Target, DNA primase from Mycobacteriales (possibly a single domain of it): MAGRPHGFMLGYGLACWDLDNVIDDDGVLHDDADQVLREVGDAAVWVERSMSGRGLHVFVWGDGDARVGEHISYYSRSRFIVVTGNRYRR

Starting design, a 68-residue minibinder: MLVHRVTFLKDEAVINYEDGSEEVIDLRLPPSAAGLSPRRRRRLRRRIRLRAFNYFMDLIRESYRLSQ

Backbone model:
């Protein structure tokens, strides 16, 4: 039981930008991730660091098609997102 | 009482606990919303879901605290 991840199943309007390996050792945010945060802006439901501390999960209300990239992905259904509670604030 | 997974559905949200139990939270608009415009109903729906999201986030953070 100990160590089991807790999180949200995406779908029915809950979506997430999955920003993988976008924070470097100095805490500097990758330019593409910064752009996602700017474009989402006040629409962000919750933004937090991933388990590794180098990624971000940006939760939004949305239901668009999945977009998968090397560092920047968007999912809106059928995916479990582990939540850390480690809120990210710029 | 440790939360495993939260799933938002159309009119409810389901909390699955690690012990196999589940809790269902009603997300329907109240009857008083019947007089609202479509835009205002959509905004209220999002507010209800946001409140539920924040509640679930608190439960999840508490689950991590209790498991440490």
């Amino acid at each position: 039981m100990a160590g089991r991840p807790h999180g949200f199943m995406l779908g029915y309007g809950l979506a997430c930008w999955d920003l993988d390996n976008v924070i470097d050792d100095d805490g500097v945010l990758h330019d593409d991730a910064d752009q996602v945060l700017r474009e989402v802006g006040d629409a962000a439901v919750w933004v937090e660091r991933s388990m590794s501390g180098r990624g971000l999960h940006v939760f939004v209300w949305g239901d668009g098609d999945a977009r998968v990239g090397e560092h920047i992905s968007y999912y809106s259904r059928s995916r479990f997102i582990v939540v850390t509670g480690n809120r990210y604030r710029r | 009482m440790l939360v495993h997974r939260v799933t938002f559905l159309k009119d409810e949200a389901v909390i699955n606990y690690e012990d196999g139990s589940e809790e269902v939270i009603d997300l329907r608009l109240p009857p008083s919303a019947a007089g609202l415009s479509p835009r205002r109903r959509r905004r209220l729906r999002r507010r209800i879901r946001l409140r539920a999201f924040n509640y679930f986030m608190d439960l999840i953070r508490e689950s991590y605290r209790l498991s440490q």

The site combined an exposed strand edge, at target Gly7 and Met9, with a hydrophobic patch formed by target Phe8, Leu14, Val45, Trp46, Phe59 and Trp61. Target loops carrying Arg4 to His6, Tyr12, and Val83 to Gly85 bordered it. In the starting design, the binder's first strand paired with that edge through backbone hydrogen bonds, while its helix lay across the patch.

All structures and binding outcomes described here came from computation, and none was measured. Each candidate was built on the best design so far, called the template, and compared with it.

## Candidate 1: positions 50 and 64

Leu50→Met/Tyr64→Phe was predicted to weaken binding to the target. On the binder helix, Tyr64 had hydrogen-bonded to the backbone of target His6 and Val83 and rested against both residues and Thr84. Phenylalanine, lacking the hydroxyl, kept only the packing on His6. Met50 settled against target Val45, which leucine had only grazed. The lost hydrogen bonds were a plausible cause, although the two swaps were not tested separately.

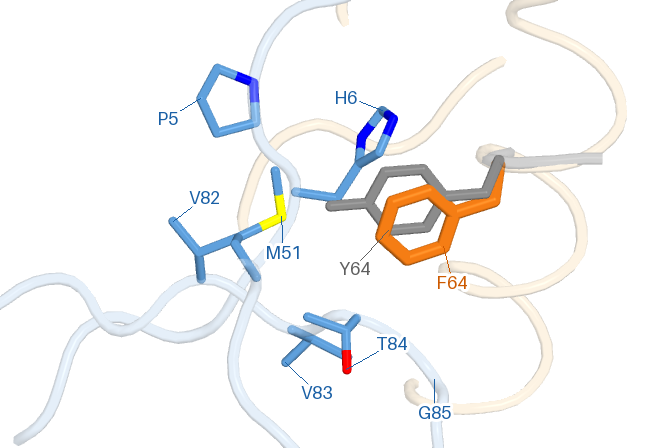
Tyr64→Phe near target His6, Val83 and Thr84, with the old side chain in gray, the new one in orange and target residues in blue. Here and below, any dashes link polar atoms that lie close in one sampled model; the text follows the consensus of the predictions, so the two can differ.

## Candidate 2: position 56

The modelled grip of the Phe56→Trp variant neither tightened nor loosened appreciably. Phe56, on the helix, had packed against target Phe8, whereas the larger indole hardly reached it. Elsewhere, binder Arg61 gained a hydrogen bond to the backbone of target Gly85, perhaps offsetting the loss. The template was retained.

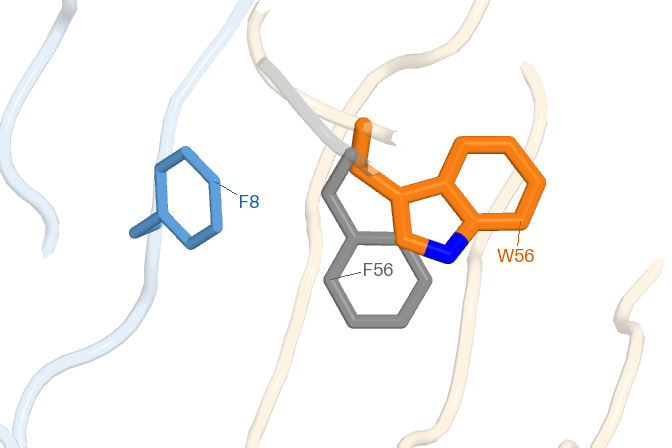
Phe56→Trp beside target Phe8.

## Candidate 3: positions 46 and 63

With Arg46→Val/Ser63→Leu in place, the binder was predicted to fall far short of the template. Both swaps lay on the helix. The long Arg46 side chain had leaned on target Trp61, which valine scarcely reached. Leu63 met target His6 as serine had, but binder Tyr64 lost its packing there, and binder Ile60 came away from target Phe8 and Val83. The bulkier leucine may have displaced its neighbours, though neither swap was isolated.

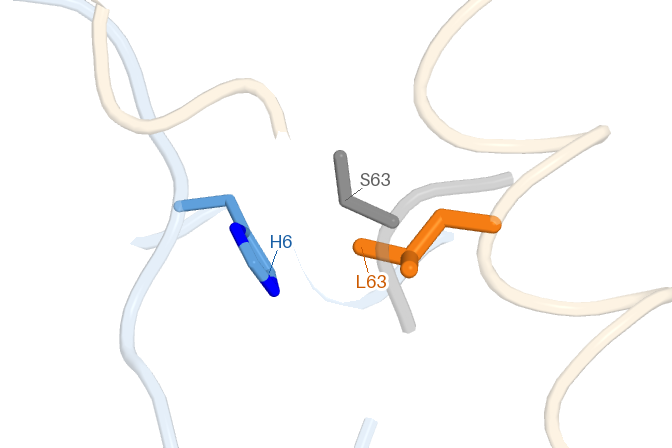
Ser63→Leu next to target His6.

## Candidate 4: positions 4 and 15

His4→Leu/Ile15→Val strengthened predicted binding, and both swaps entered the template. Position 4, on the first strand, kept its backbone hydrogen bond to target Gly7, and position 15, on the second, had no lasting target contact before or after. Farther away, binder Arg61 gained a hydrogen bond to the backbone of target Gly85, while binder Ser63 left target His6. Contacts at the swapped positions did not explain the gain.

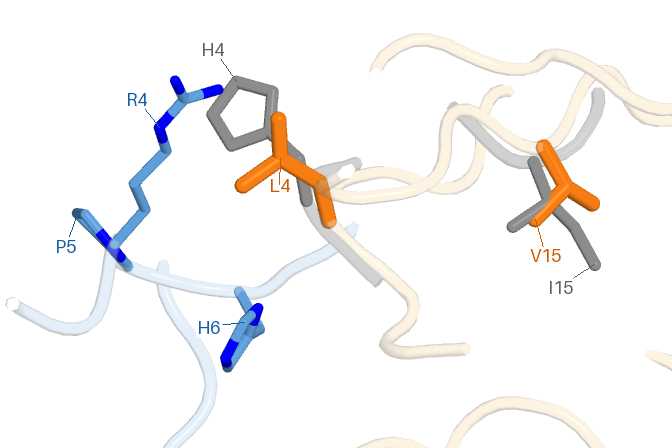
His4→Leu/Ile15→Val, shown with target Arg4, Pro5 and His6.

## Candidate 5: positions 10 and 53

The computed grip of the Lys10→Met/Phe53→Met variant loosened sharply. Phe53 had reached from the helix into the hydrophobic patch, touching target Phe8, Leu14, Val45, Trp46 and Phe59. Methionine lost Leu14 and Trp46, suggesting that a flexible chain filled this space less well than a flat ring. The loop swap at position 10 also gave up most of its contact with target Tyr12, and binder Arg61 lost its hold on target Trp46 and Gly85, so the cost may have been shared.

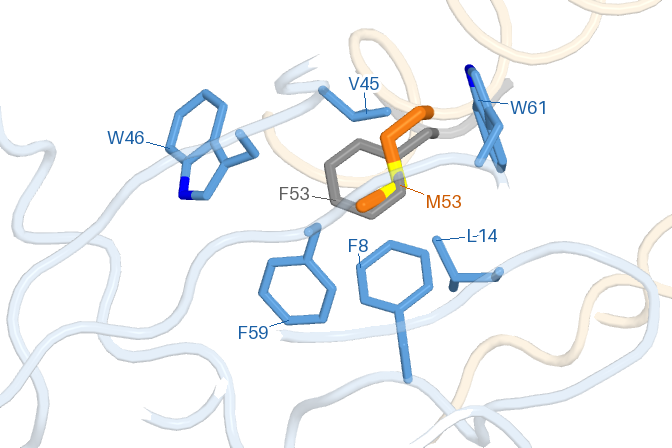
Phe53→Met among target Phe8, Leu14, Val45, Trp46, Phe59 and Trp61.

## Candidate 6: position 50

With Leu50→Ile in place, the binder underperformed the template in the prediction. Isoleucine packed against target Val45 and Trp61, both of which leucine had merely brushed, so the added hydrophobic contact brought no net benefit. The contacts alone did not account for the decline.

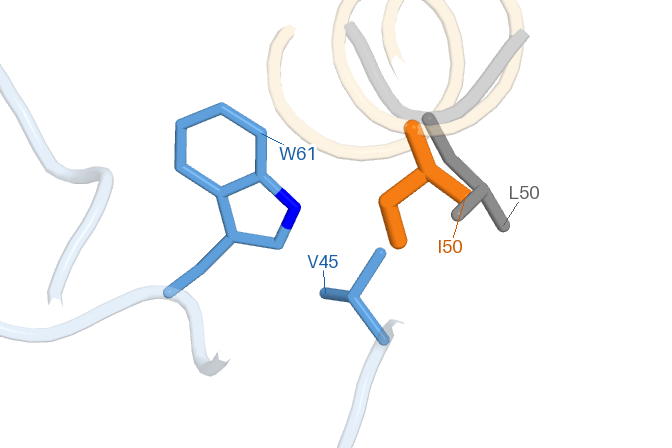
Leu50→Ile facing target Val45 and Trp61.

## Candidate 7: position 49

Arg49→Tyr greatly weakened predicted binding. From the helix, arginine had both lain against target Trp61 and hydrogen-bonded to the backbone of target Tyr12. Tyrosine preserved the packing but lost the bond. Its rigid ring probably could not place a donor where the long, flexible arginine had put one.

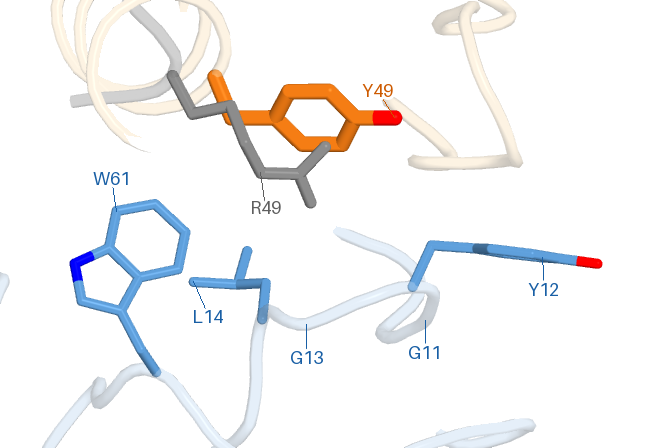
Arg49→Tyr with target Trp61 and the stretch from Gly11 to Leu14.

## Candidate 8: positions 7 and 18

The predicted grip of the Thr7→Ile/Glu18→Lys variant slackened severely. On the first strand, isoleucine rested on target Met9 just as threonine had. In a binder loop, Glu18 had lain against target Arg4 and His6, but lysine found no stable contact. Repulsion between the new positive charge and target Arg4 was a reasonable explanation, although a cost from Ile7 could not be excluded.

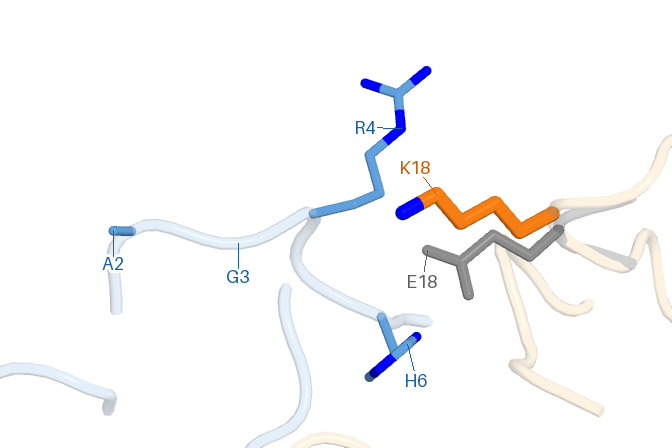
Glu18→Lys near target Ala2, Gly3, Arg4 and His6.

## Candidate 9: position 50

With Leu50→Thr in place, the binder was predicted to outperform the template, and the swap was carried forward. Where leucine had only skimmed target Val45 and Trp61, threonine formed a hydrogen bond to Trp61. Binder Phe8 also gained packing against that tryptophan. An indole offers a polar NH as well as a greasy face, which may explain why a small hydroxyl-bearing residue helped where isoleucine had not.

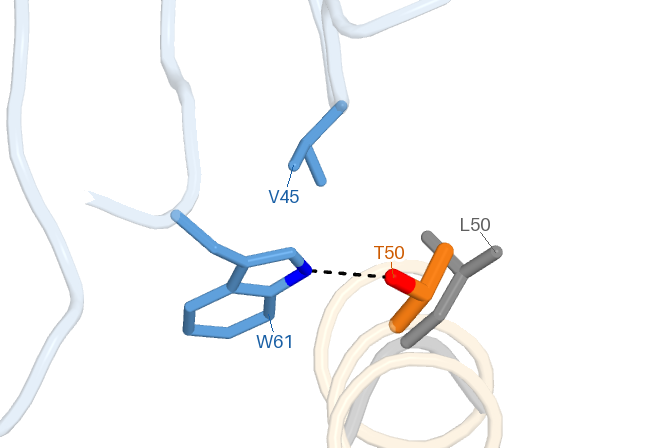
Leu50→Thr beside target Val45 and Trp61.

## Candidate 10: position 61

Arg61→Asn weakened modelled binding. Arginine had stretched from the helix to pack against target Trp46 and Gly85 and hydrogen-bond to the Gly85 backbone. Asparagine, apparently too short to do the same, made only glancing contact with target Thr84 and Gly85. The salt bridge between binder Glu18 and target Arg4 also disappeared, although binder Tyr64 picked up contact with that arginine.

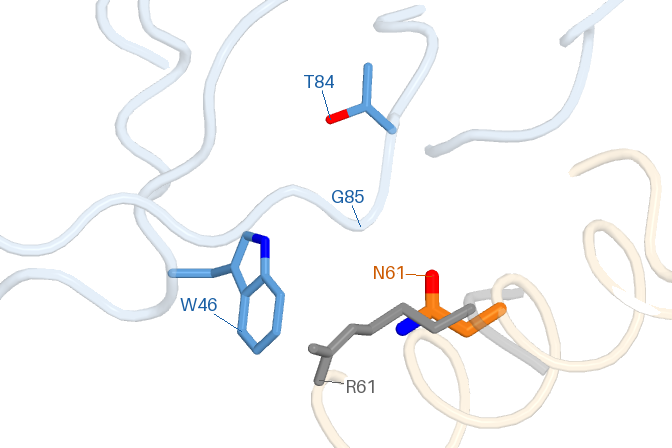
Arg61→Asn near target Trp46, Thr84 and Gly85.

## Candidate 11: position 4

The expected grip of the Leu4→His variant stayed about the same, so the template kept leucine. The restored histidine maintained the backbone pairing with target Gly7 and added hydrogen bonds to target Arg4 and the Pro5 backbone. However, binder Glu18 lost its salt bridge to Arg4, so one polar interaction may simply have replaced another. The result also cautioned against crediting candidate 4's gain to leucine alone.

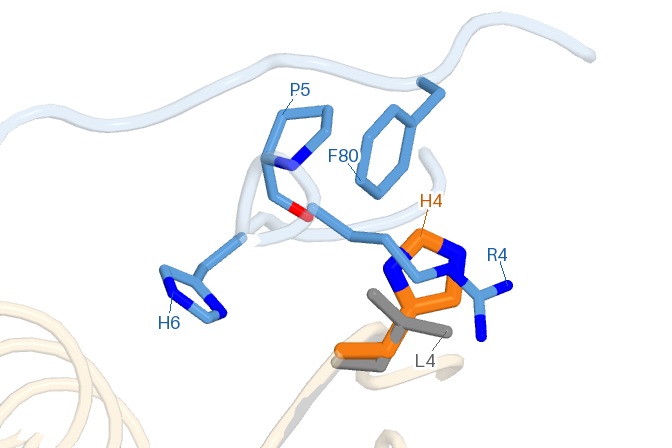
Leu4→His with target Arg4, Pro5, His6 and Phe80.

## Candidate 12: positions 6 and 53

Carrying Val6→Phe/Phe53→Leu, the binder was computed to underperform the template by a wide margin. Leu53 retained target Phe8 and Val45 and reached Trp61, but lost Leu14, Trp46 and Phe59. On the binder strand, Phe6 kept valine's backbone bonds and its contact with target Phe8, yet neighbouring Leu4 lost its bond to target Gly7 and binder Thr7 left target Met9. An underfilled patch and a crowded strand could both have contributed.

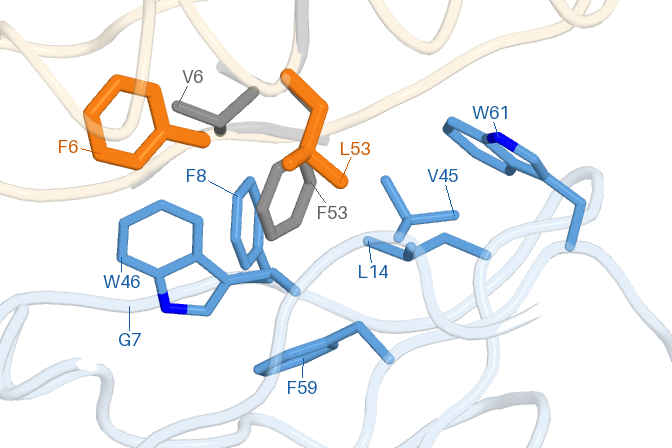
Val6→Phe/Phe53→Leu amid target Gly7, Phe8, Leu14, Val45, Trp46, Phe59 and Trp61.

## Candidate 13: position 61

Arg61→Pro reduced predicted affinity. Arginine's contacts with target Trp46 and Gly85 vanished, and proline made no steady ones of its own. Nearby, binder Ile60 lost target Phe8, and binder Tyr64 lost its packing on target Thr84 and its bond to the Val83 backbone. Proline lacks the amide hydrogen needed for helical bonding, so it may have distorted this end of the helix.

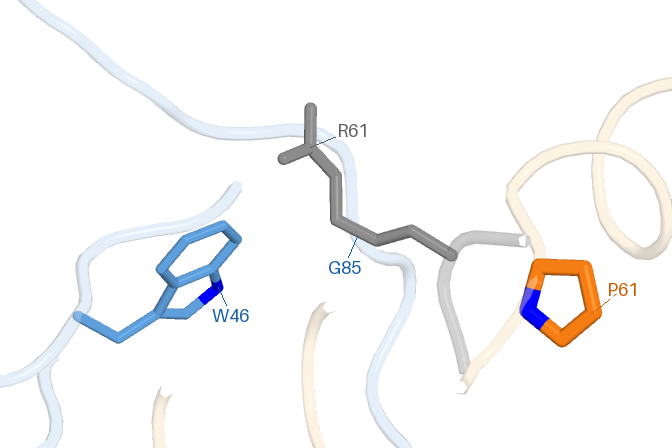
Arg61→Pro beside target Trp46 and Gly85.

## Candidate 14: positions 3 and 60

The modelled hold of the Val3→Leu/Ile60→His variant became much looser. Leu3, just before the first strand, preserved the backbone hydrogen bond to target His6. On the helix, His60 still touched target His6 and Val83 but lost isoleucine's contact with target Phe8, from which binder Met57 also withdrew. Binder Glu18 lost its salt bridge too. A polar imidazole probably suited this hydrophobic spot poorly, though it was not tested alone.

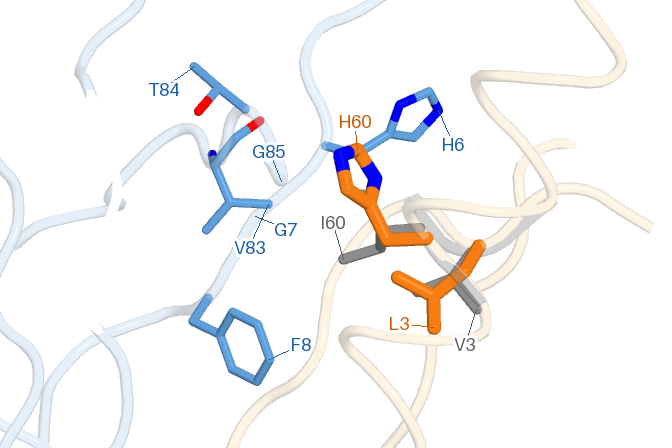
Val3→Leu/Ile60→His with target His6 to Phe8 and Val83 to Gly85.

## Candidate 15: positions 3 and 46

With Val3→Tyr/Arg46→Val in place, the binder roughly matched the template in predicted binding, and neither swap was kept. Tyr3 spread over target Arg4, Pro5 and His6, while the backbone bond to His6 passed to binder Leu4. Val46 again had little contact with target Trp61. Either the tyrosine compensated for that loss, or Arg46 mattered little and candidate 3 had suffered mainly from Leu63.

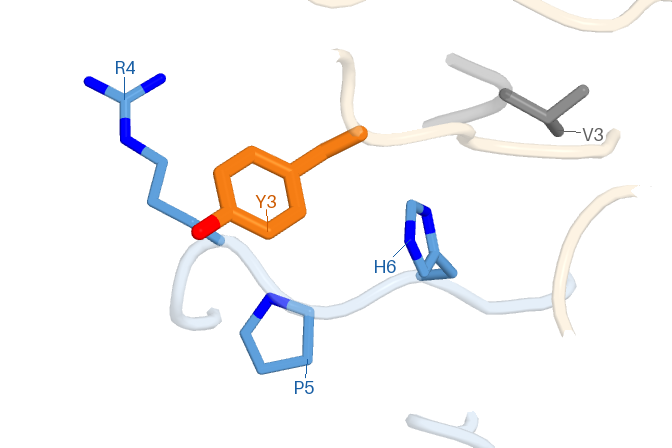
Val3→Tyr near target Arg4, Pro5 and His6, with the old binder superimposed on the new pose.

## Candidate 16: position 18

Glu18→Tyr strengthened computed binding and became part of the template. Tyrosine gave up the salt bridge to target Arg4, but still packed against Arg4 and His6 and added a hydrogen bond to the backbone of target Pro5. Binder Arg5, Ile60 and Ser63 gained contacts with target Met9, Gly7 and His6, respectively. A negative charge was evidently dispensable here, and a ring bearing a hydroxyl seemed to fit this target loop better.

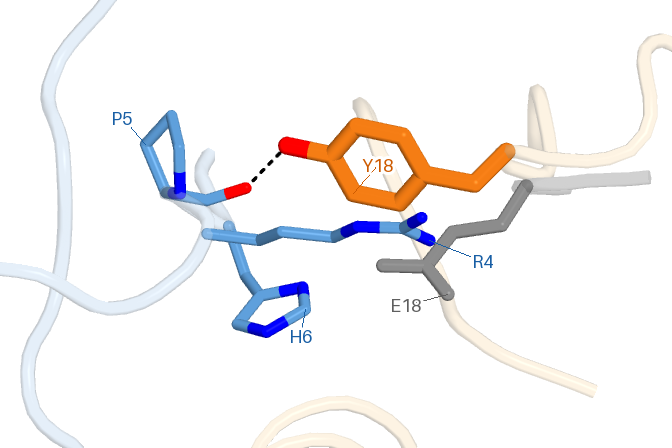
Glu18→Tyr alongside target Arg4, Pro5 and His6.

## Candidate 17: positions 3 and 50

The grip of the Val3→Asn/Thr50→Val variant was predicted to loosen greatly. Valine resembles threonine in shape but has a methyl in place of the hydroxyl, and it touched target Trp61 without the hydrogen bond. Asn3 only brushed target Pro5 and His6, backbone bonding to His6 shifted to binder Leu2 and Leu4, and binder Tyr18 lost its contacts with target Arg4 and Pro5. The result fitted a role for the Thr50 hydroxyl, but the rearrangement around position 3 may have mattered as much.

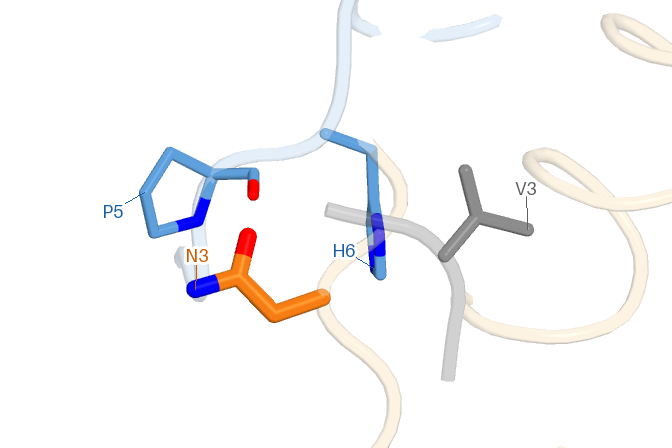
Val3→Asn next to target Pro5 and His6.

## Candidate 18: position 49

With Arg49→Ile in place, the binder trailed the template in predicted affinity. Like tyrosine earlier, isoleucine stayed against target Trp61 but lost the bond to the backbone of target Tyr12. Binder Phe8 also lost its packing on Trp61, and binder Thr50 its hydrogen bond to it. Both replacements of Arg49 suggested that packing alone could not substitute for its polar tip.

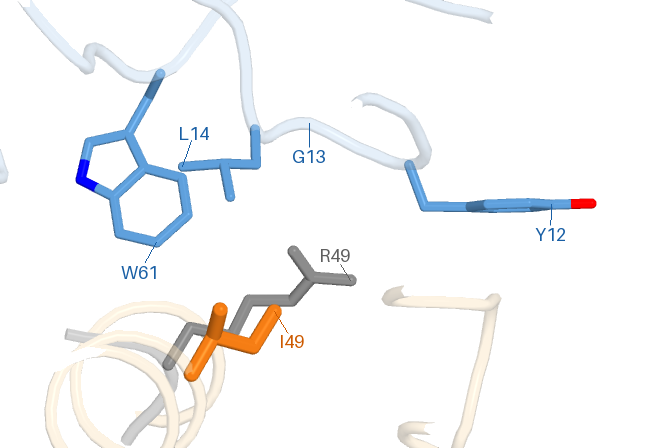
Arg49→Ile near target Tyr12, Gly13, Leu14 and Trp61.

## Candidate 19: position 53

Phe53→Gly drastically weakened predicted binding. Removing the ring left only faint contact with target Phe8 and Trp46, and none with Leu14, Val45 or Phe59, although binder Thr50 now touched Val45. Glycine probably left a cavity at the centre of the interface and may also have destabilized the helix. Unlike the earlier paired swaps, this one isolated the importance of position 53.

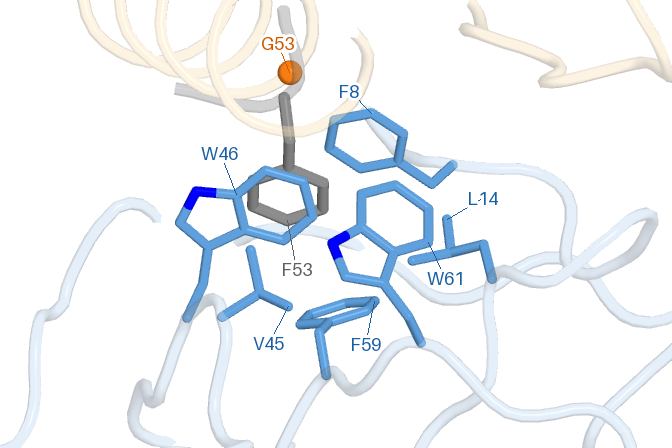
Phe53→Gly surrounded by target Phe8, Leu14, Val45, Trp46, Phe59 and Trp61.

## The final design

The best design overall was candidate 16: MLVLRVTFLKDEAVVNYYDGSEEVIDLRLPPSAAGLSPRRRRRLRRRIRTRAFNYFMDLIRESYRLSQ

It differed from the start by His4→Leu/Ile15→Val/Glu18→Tyr/Leu50→Thr. Its predicted binding was far better than that of the starting design, and its interface was modelled with confidence.

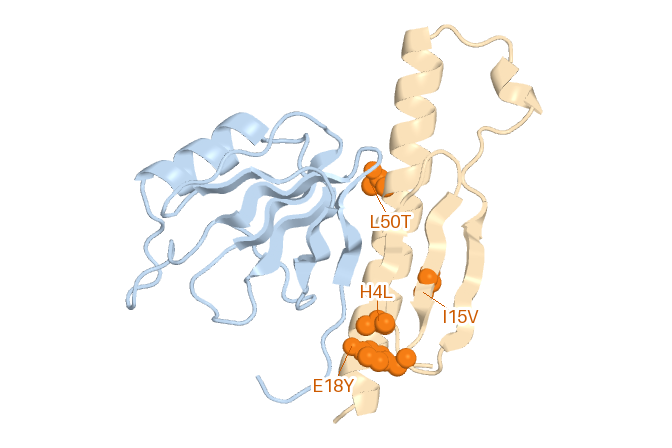
The whole final complex, with the target in pale blue, the binder in pale orange and the side chains that differ from the start as orange spheres.

## What this target wanted from a binder

The predictions favored a strand paired with target Gly7 and Met9 through the backbone of binder positions 4 and 6, next to a helix covering the hydrophobic patch. Phenylalanine at binder position 53 anchored that helix, and every candidate replacing it fared far worse. Paired swaps also pointed, less firmly, to a compact valine at 6, a nonpolar isoleucine at 60 and a hydrogen-bonding tyrosine at 64.

Around this core, the predictions favored side chains that placed specific hydrogen bonds: a small threonine at 50 for target Trp61, a long arginine at 49 for the backbone of target Tyr12, and a tyrosine at 18 for the backbone of target Pro5. Arginine was also preferred at 61, where it reached target Gly85. Binder position 4 accepted leucine or histidine, and position 56 phenylalanine or tryptophan.

The modelled outcomes argued against shrinking binder residue 53, using a purely hydrophobic residue at 49 or 50, and putting a short side chain or proline at 61. With less certainty, they also disfavored a positive charge at 18 and extra bulk at 63.